The target is a DUF2325 domain-containing protein from Porcincola intestinalis.

Target sequence: MSIVIIGGNECMERDYLNLCKEHGCNAKVFCKYKSCMKDRIGNPDLMILFTHTVSHKMIKVALDSAGTGTQIVRTHTSSKTSLRSILRTYAQT

Starting nanobody, numbered sequentially along its chain: QVQLQESGGGSVQAGGSLRLSCVASGSILRILMMDWYRQAPGKQRELVAGITINGNTEYGDFVKGRFTISRDNAKNTVYLQMDSLKPEDTAVYYCAADIKIRPGKTNLYWGHGTQVTVSS

This is the structural model for those sequences.
Amino acid sequence: MSIVIIGGNECMERDYLNLCKEHGCNAKVFCKYKSCMKDRIGNPDLMILFTHTVSHKMIKVALDSAGTGTQIVRTHTSSKTSLRSILRTYAQT
Amino acid sequence: QVQLQESGGGSVQAGGSLRLSCVASGSILRILMMDWYRQAPGKQRELVAGITINGNTEYGDFVKGRFTISRDNAKNTVYLQMDSLKPEDTAVYYCAADIKIRPGKTNLYWGHGTQVTVSS
């Protein structure tokens, strides 16, 4: 399962990646907007939006990249506990 | 052009219920997220609830289980069921949606709002 994470705390990027790996998932993390973001998002199986920490510019770019098969999940909290809960719910193992 | 139209607002006594609806119309390829916001006089606009195209939901902290967001993708409609209403829920409620109108073009759209008034 491929995952894209939009937002979150930049200093937690490794934690996000490690949690996804623990669930057998490959993740890309974009904690802040970068101009190359739209080319790097690809077509993930799961897109996670940490809505408290993102600009609408980031959200717009991410949503525009989402394919018909992409599950889109939103939450305002960007903790490890929040991500673990999302992975248990939406990641297939 | 895309338009959002809210309905279902009105006046109700405390403890009562209301159901808001918002219909999206126009040139729509996909509606990726739909939200309800509210704004009371003198306060900042705040998220009430949001729902993704997959049915994942997010609620404002003040909701505390009293409101339920849902959507009907076939009708391009989002609903907000508001139960156990309190006077502090009095506000203009706005529908918002992130809508893809063609490949490579996704925008945020807003409705004009519907008044909800809760009297004690």
């Amino acid at each position: 399962m491929s995952i894209v994470i939009i937002g979150g705390n930049e200093c937690m990027e490794r934690d996000y990646l490690n949690l996804c790996k623990e669930h057998g998932c490959n993740a890309k993390v974009f904690c802040k907007y970068k101009s190359c973001m739209k080319d790097r998002i690809g077509n993930p199986d799961l897109m996670i939006l940490f809505t408290h920490t993102v600009s609408h510019k980031m959200i717009k770019v991410a949503l525009d990249s989402a394919g018909t098969g992409t599950q889109i999940v939103r939450t305002h909290t960007s903790s490890k506990t929040s991500l673990r809960s999302i992975l248990r719910t939406y990641a297939q193992t | 052009q895309v338009q959002l139209q809210e309905s279902g607002g009105g006046s109700v006594q405390a403890g009562g219920s209301l159901r808001l609806s918002c219909v999206a119309s126009g040139s729509i390829l996909r509606i990726l997220m739909m939200d309800w916001y509210r704004q009371a006089p003198g306060k900042q606009r705040e998220l009430v609830a949001g729902i993704t195209i997959n049915g994942n939901t997010e609620y404002g902290d003040f909701v505390k289980g009293r409101f339920t967001i849902s959507r009907d993708n076939a009708k391009n409609t989002v609903y907000l069921q508001m139960d156990s209403l309190k006077p502090e829920d009095t506000a203009v409620y706005y529908c918002a949606a992130d809508i893809k109108i063609r490949p490579g073009k996704t925008n945020l759209y807003w409705g004009h709002g519907t008044q909800v008034t809760v009297s004690s």

Everything said here about structures and binding comes from computational prediction rather than measurement.

## Candidate 1: T52F

The binder's T52, in CDR2, lies against target residues I72 and R74. What happens when T52F puts an aromatic ring there?

Result: The swap is disfavored by the calculation. Threonine hydrogen-bonds to the backbone of I72, whereas phenylalanine has no hydroxyl and needs much more room. Either difference could matter, but the candidate cannot be placed reliably on the target. The starting design stays.

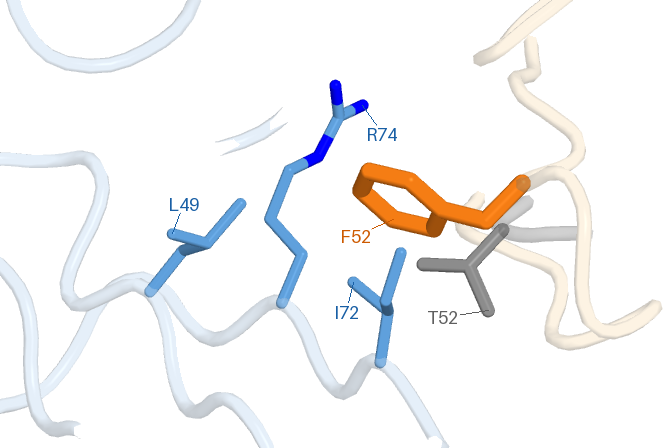
T52F with target residues L49, I72 and R74, showing the old side chain in gray, the new one in orange and the target's residues in blue. The close-ups each come from a single predicted structure, whose polar contacts are dashed; the text counts only contacts that most of the models share.

## Candidate 2: N54S

Also in CDR2, N54 reaches the same target strand. How does the shorter polar side chain of N54S fare?

Result: The predicted effect is positive. Serine keeps the hydrogen bond to the target's I72 backbone but gives up asparagine's packing against Q71, while the binder's T106 stops packing against target D64. A compact donor may fit the strand more easily, though the contacts alone do not explain the gain. N54S is carried forward.

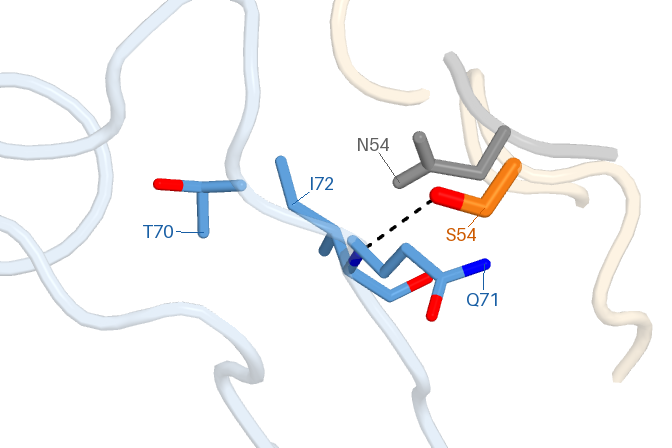
N54S beside target residues T70, Q71 and I72.

## Candidate 3: T106I

In CDR3, T106 faces a target helix. What does the more hydrophobic T106I do?

Result: It is predicted to diminish binding sharply. Threonine rests against the target's L63 and hydrogen-bonds to D64 through both backbone and side chain. Isoleucine offers that carboxylate only hydrocarbon, a plausible cause, although no trustworthy pose emerges. T106 stays.

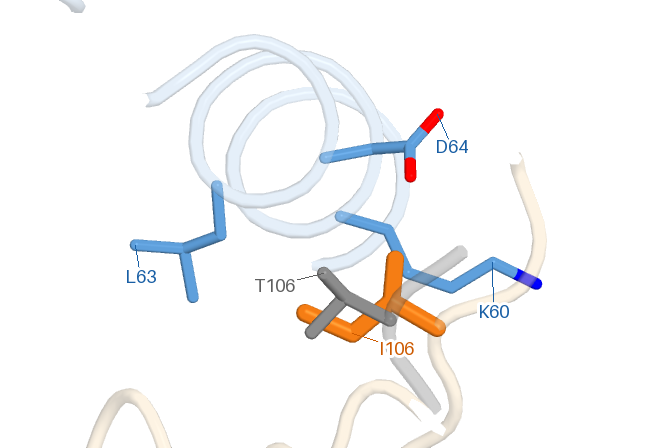
T106I with the target's K60, L63 and D64.

## Candidate 4: T52I

Isoleucine branches close to the backbone, as threonine does. How does T52I compare with the best design so far?

Result: This candidate underperforms badly in silico and is dropped. Its placement is uncertain, so new contacts cannot be read. The side chain cannot hydrogen-bond to the target's I72 backbone, and branching apparently does not compensate.

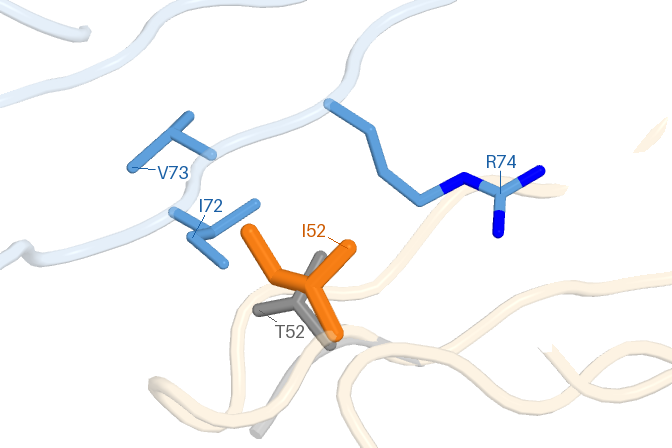
T52I, laid onto the earlier design's pose, with target residues I72, V73 and R74.

## Candidate 5: T52V

Valine nearly matches threonine in shape, with a methyl in place of the hydroxyl. What follows from T52V?

Result: The predicted effect is strongly negative, with no dependable model of the complex. Since size hardly changes, the likely loss is the hydroxyl and its bond to the target's I72 backbone. The binder keeps T52.

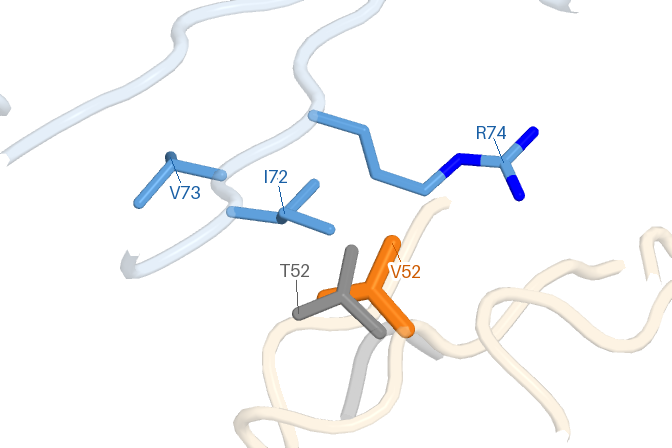
T52V next to I72, V73 and R74 of the target.

## Candidate 6: D35Y

D35, in CDR1, sits opposite the target's R74. What if D35Y exchanges the acid for a large, neutral ring?

Result: The calculation heavily disfavors the swap, so D35 remains. Aspartate forms a salt bridge with R74, which tyrosine cannot reproduce. Without a credible pose, this candidate alone cannot separate lost charge from added bulk.

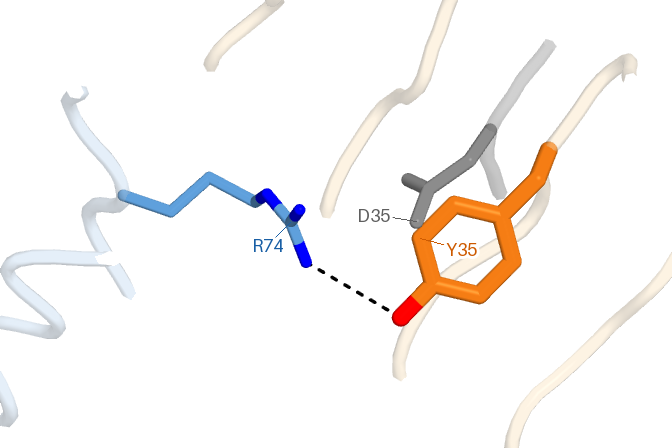
D35Y and the target's R74.

## Candidate 7: E58D

E58D keeps a negative charge in CDR2 but shortens its reach by one carbon. Does that matter?

Result: The swap is predicted to boost binding. Aspartate preserves glutamate's packing along target residues R74, T75 and H76, and its hydrogen bonds to H76. The hydrogen bond to target T51 and the salt bridge to R74 are absent from this model, but the binder's framework residue D61 gains a hydrogen bond to H76. Perhaps the shorter acid lets this region settle around the histidine. E58D joins N54S in the best design so far.

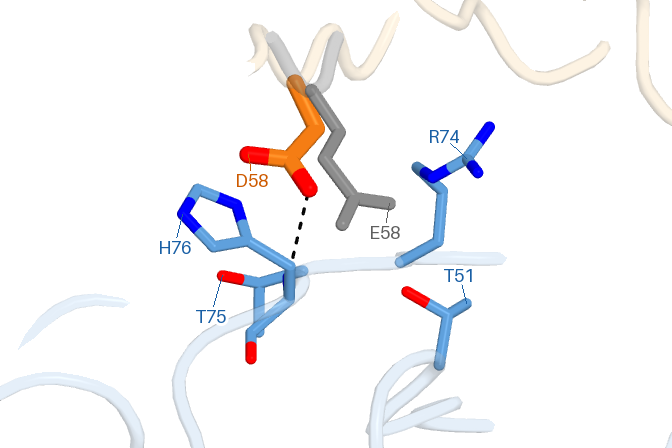
E58D among target residues T51, R74, T75 and H76.

## Candidate 8: K100T

K100 extends from CDR3 toward the end of the target helix. What is the effect of K100T?

Result: It is predicted to be very harmful. Lysine donates hydrogen bonds to the backbone of the target's L63 and A66, and a positive charge generally suits the exposed carbonyls where a helix ends. Threonine is uncharged and probably too short, though the candidate's pose is too uncertain to confirm this. K100 is retained.

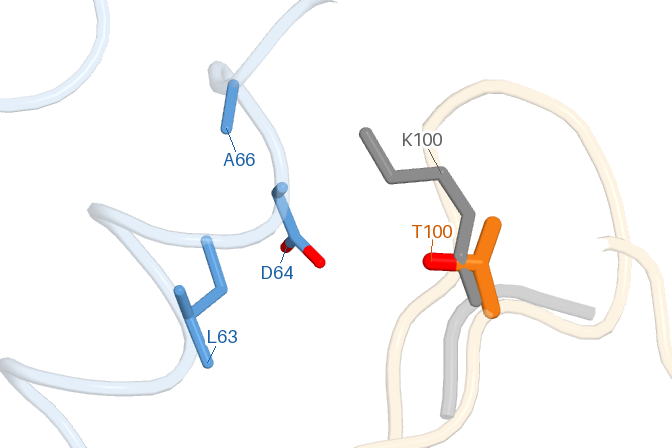
K100T, superimposed on the earlier design's pose, with target residues L63, D64 and A66.

## Candidate 9: D98W

D98, in CDR3, faces the side of that helix. How does the interface respond to the much larger D98W?

Result: This candidate outperforms the best design so far in silico. Aspartate hydrogen-bonds to the target's H56 and touches L63. Tryptophan gives up that bond but spreads across H56, I59, K60 and L63, while the binder's M33 gains packing against target L63 and I72. Covering this largely nonpolar surface seems worth more than the polar contact. D98W is carried forward.

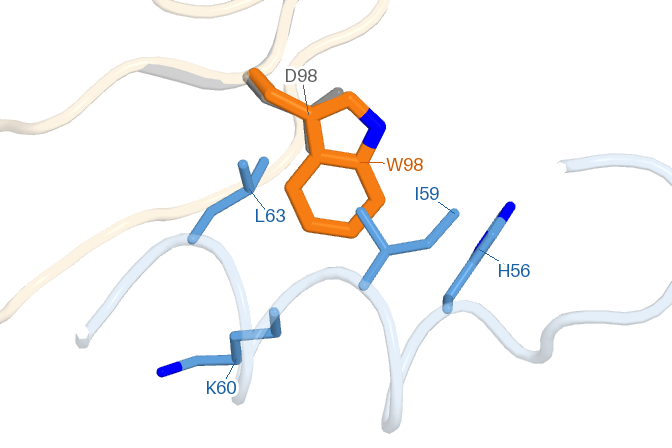
D98W with H56, I59, K60 and L63 of the target.

## Candidate 10: L32V

L32, in CDR1, meets a hydrophobic patch on the target. What comes of trimming it with L32V?

Result: The predicted effect is negative, and L32 stays. Both side chains touch the target's L63 and I72, so valine may simply fill the space less well. Nearby, the binder's M33 loses contact with L63, while it and N56 gain packing against target R74.

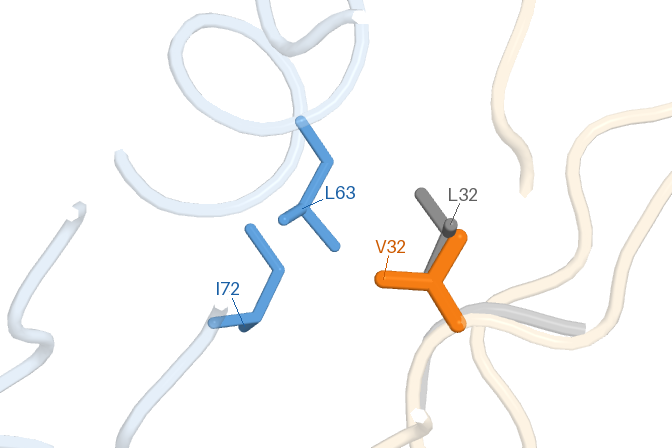
L32V beside the target's L63 and I72.

## Candidate 11: K105Y

K105 in CDR3 lies near another positive residue, the target's K60. Does removing the binder's charge with K105Y change anything?

Result: The calculation has no real preference. The like-charge pairing disappears, but tyrosine only grazes the target's K60 and D64, and the salt bridge from binder D58 to target R74, present again in the best design so far, is lost. The repulsion may be mild, or the changes may cancel. The swap is not kept.

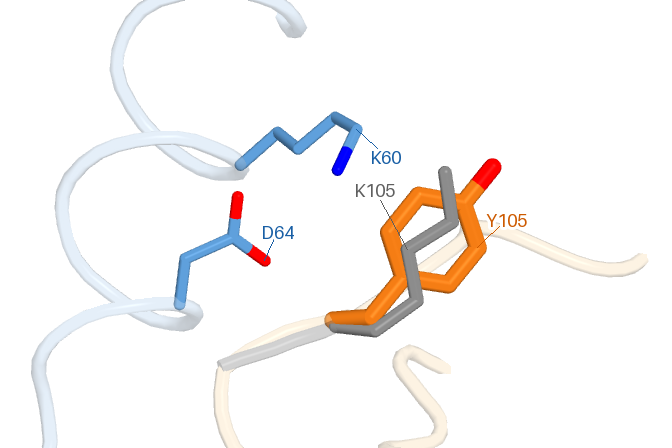
K105Y near target residues K60 and D64.

## Candidate 12: T106S

T106S removes a methyl group from CDR3 and leaves the hydroxyl. How does it fare?

Result: It is predicted to be harmless, though without advantage, so T106 remains. Serine loses the packing against target L63, as does the binder's M33, but keeps the hydrogen bonds to D64 and adds one from its backbone to target K60. Set beside T106I, this suggests that a small hydroxyl-bearing side chain matters more than hydrophobic contact.

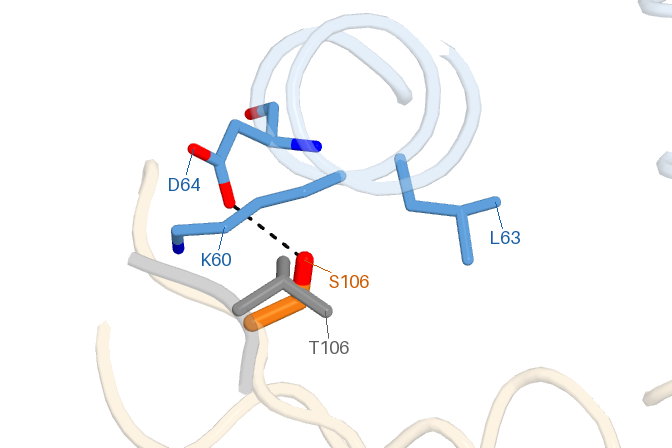
T106S alongside the target's K60, L63 and D64.

## Candidate 13: D35S

What happens if D35S makes this CDR1 position neutral while keeping it small and polar?

Result: Predicted binding is essentially unchanged, and the swap is not adopted. A hydrogen bond to the target's R74 replaces the salt bridge, and the binder's D58 loses its own bridge to R74. Binder M33 trades target L63 for R74, and T52 picks up target V73. Charge at position 35 thus looks dispensable, making bulk the likelier problem with D35Y.

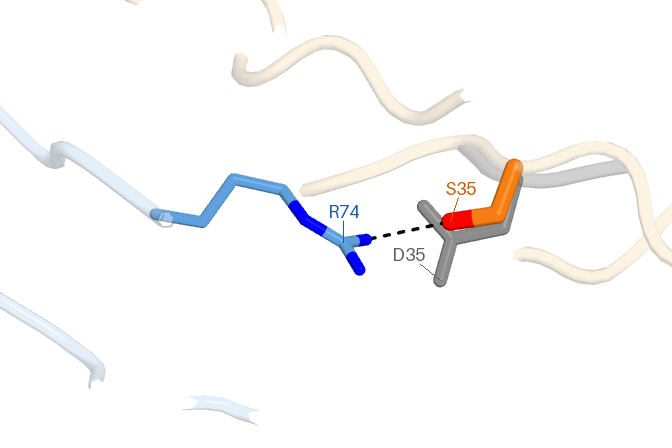
D35S with target residue R74.

## Candidate 14: W98P

Proline is nonpolar, compact and rigid. What does W98P do in CDR3?

Result: The swap is strongly disfavored by the calculation. Proline still touches the target's I59 and L63 but no longer reaches H56 or K60. The binder's L32 and M33 also lose target I72, and K100 loses its bond to the L63 backbone. Reduced coverage and a constrained loop may both contribute. W98 stays.

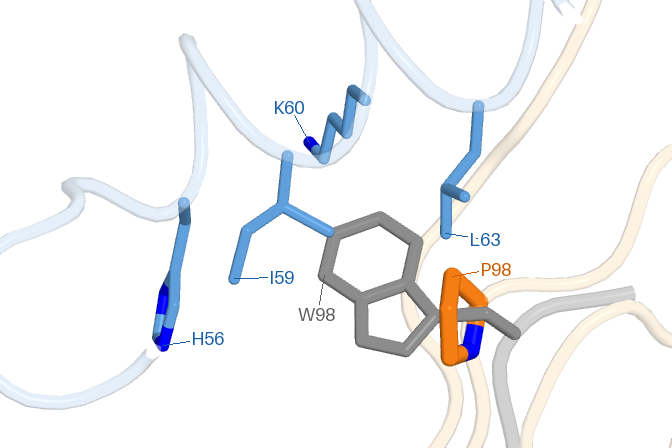
W98P with target residues H56, I59, K60 and L63.

## Candidate 15: T52M

Methionine is unbranched and flexible. How does T52M suit the meeting point of CDR2 and the target strand?

Result: It is predicted to diminish binding greatly and is discarded. Methionine still lies against the target's I72 and R74, but the hydrogen bond to the I72 backbone is gone. Binder L32 also loses I72, and M33 loses target L49 and L63. Every replacement tried here lacks a hydroxyl, which supports the inference that this position needs one.

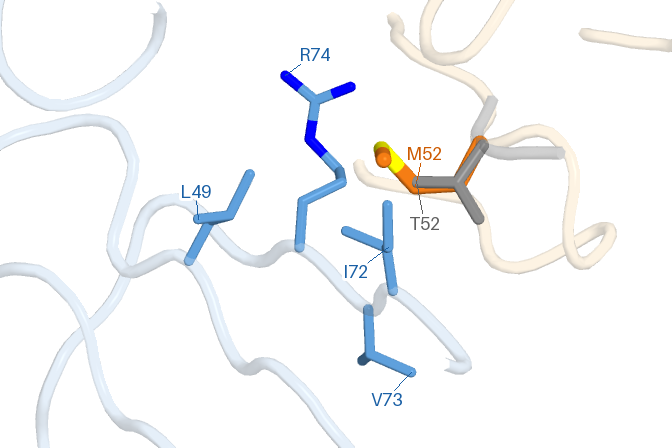
T52M amid the target's L49, I72, V73 and R74.

## Candidate 16: Y59F

Y59, in CDR2, sits at the rim of the interface. What does removing its hydroxyl with Y59F do?

Result: The predicted effect is neutral. Either ring only brushes the target's H76, so the hydroxyl appears to contribute little. The binder's M33 loses contact with target L63 at no evident cost. Y59 is left in place.

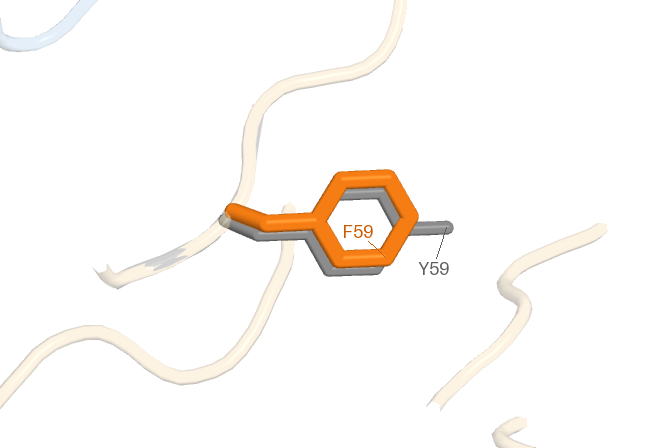
Y59F, with no target residue close enough to be drawn.

## Candidate 17: Y59A

And what if Y59A removes the whole ring from that binder position?

Result: This swap is also predicted to be harmless, but brings no gain and is not kept. Alanine, like tyrosine, makes only glancing contact with target H76. The binder's M33 shifts from target L63 to R74, while D58 loses its packing and salt bridge with R74. The ring seems to add little to this interface.

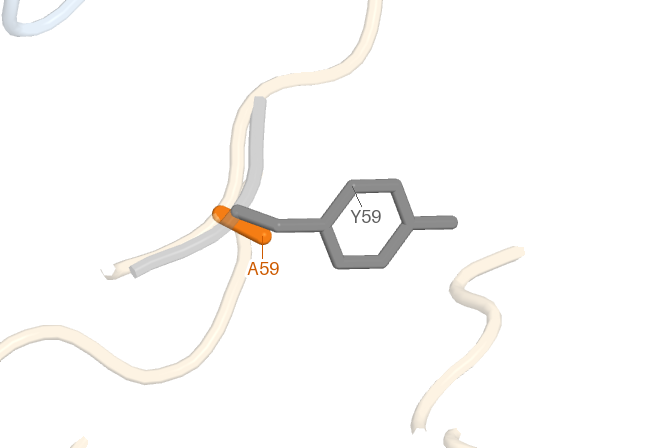
Y59A, with no target residue near enough to show.

## What the target wants

The best design overall combines N54S, E58D and D98W, and it far outperforms the starting nanobody in silico, with a confidently predicted interface.

Final sequence: QVQLQESGGGSVQAGGSLRLSCVASGSILRILMMDWYRQAPGKQRELVAGITISGNTDYGDFVKGRFTISRDNAKNTVYLQMDSLKPEDTAVYYCAAWIKIRPGKTNLYWGHGTQVTVSS

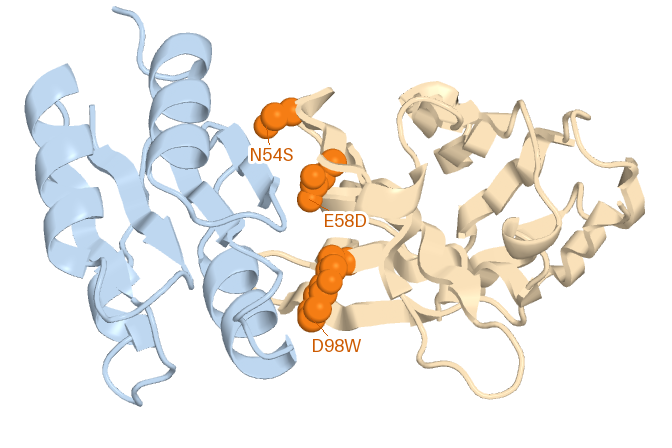
The whole final complex, with the target in pale blue, the binder in pale orange and the side chains changed by N54S, E58D and D98W as orange spheres.

Along the target's stretch from Q71 to H76, the predictions favor short polar side chains in CDR2 that hydrogen-bond to its backbone: threonine at binder position 52, serine at 54 and aspartate at 58. The binder's N56 bonds in the same way but is untested. Opposite the target's R74, binder position 35 accepts a small polar residue, either aspartate or serine.

On the target helix, the predictions favor a broad tryptophan ring at binder position 98, with leucine at 32 spanning target L63 and I72. Toward the helix's end, they favor a long, positive donor at binder position 100 and a small hydroxyl-bearing residue at 106, facing target D64. Binder positions 59 and 105 appear indifferent to the swaps tried.

The predictions argue against nonpolar replacements for the hydroxyl at binder positions 52 and 106, a bulky ring at 35, proline at 98, and shorter side chains at 32 and 100.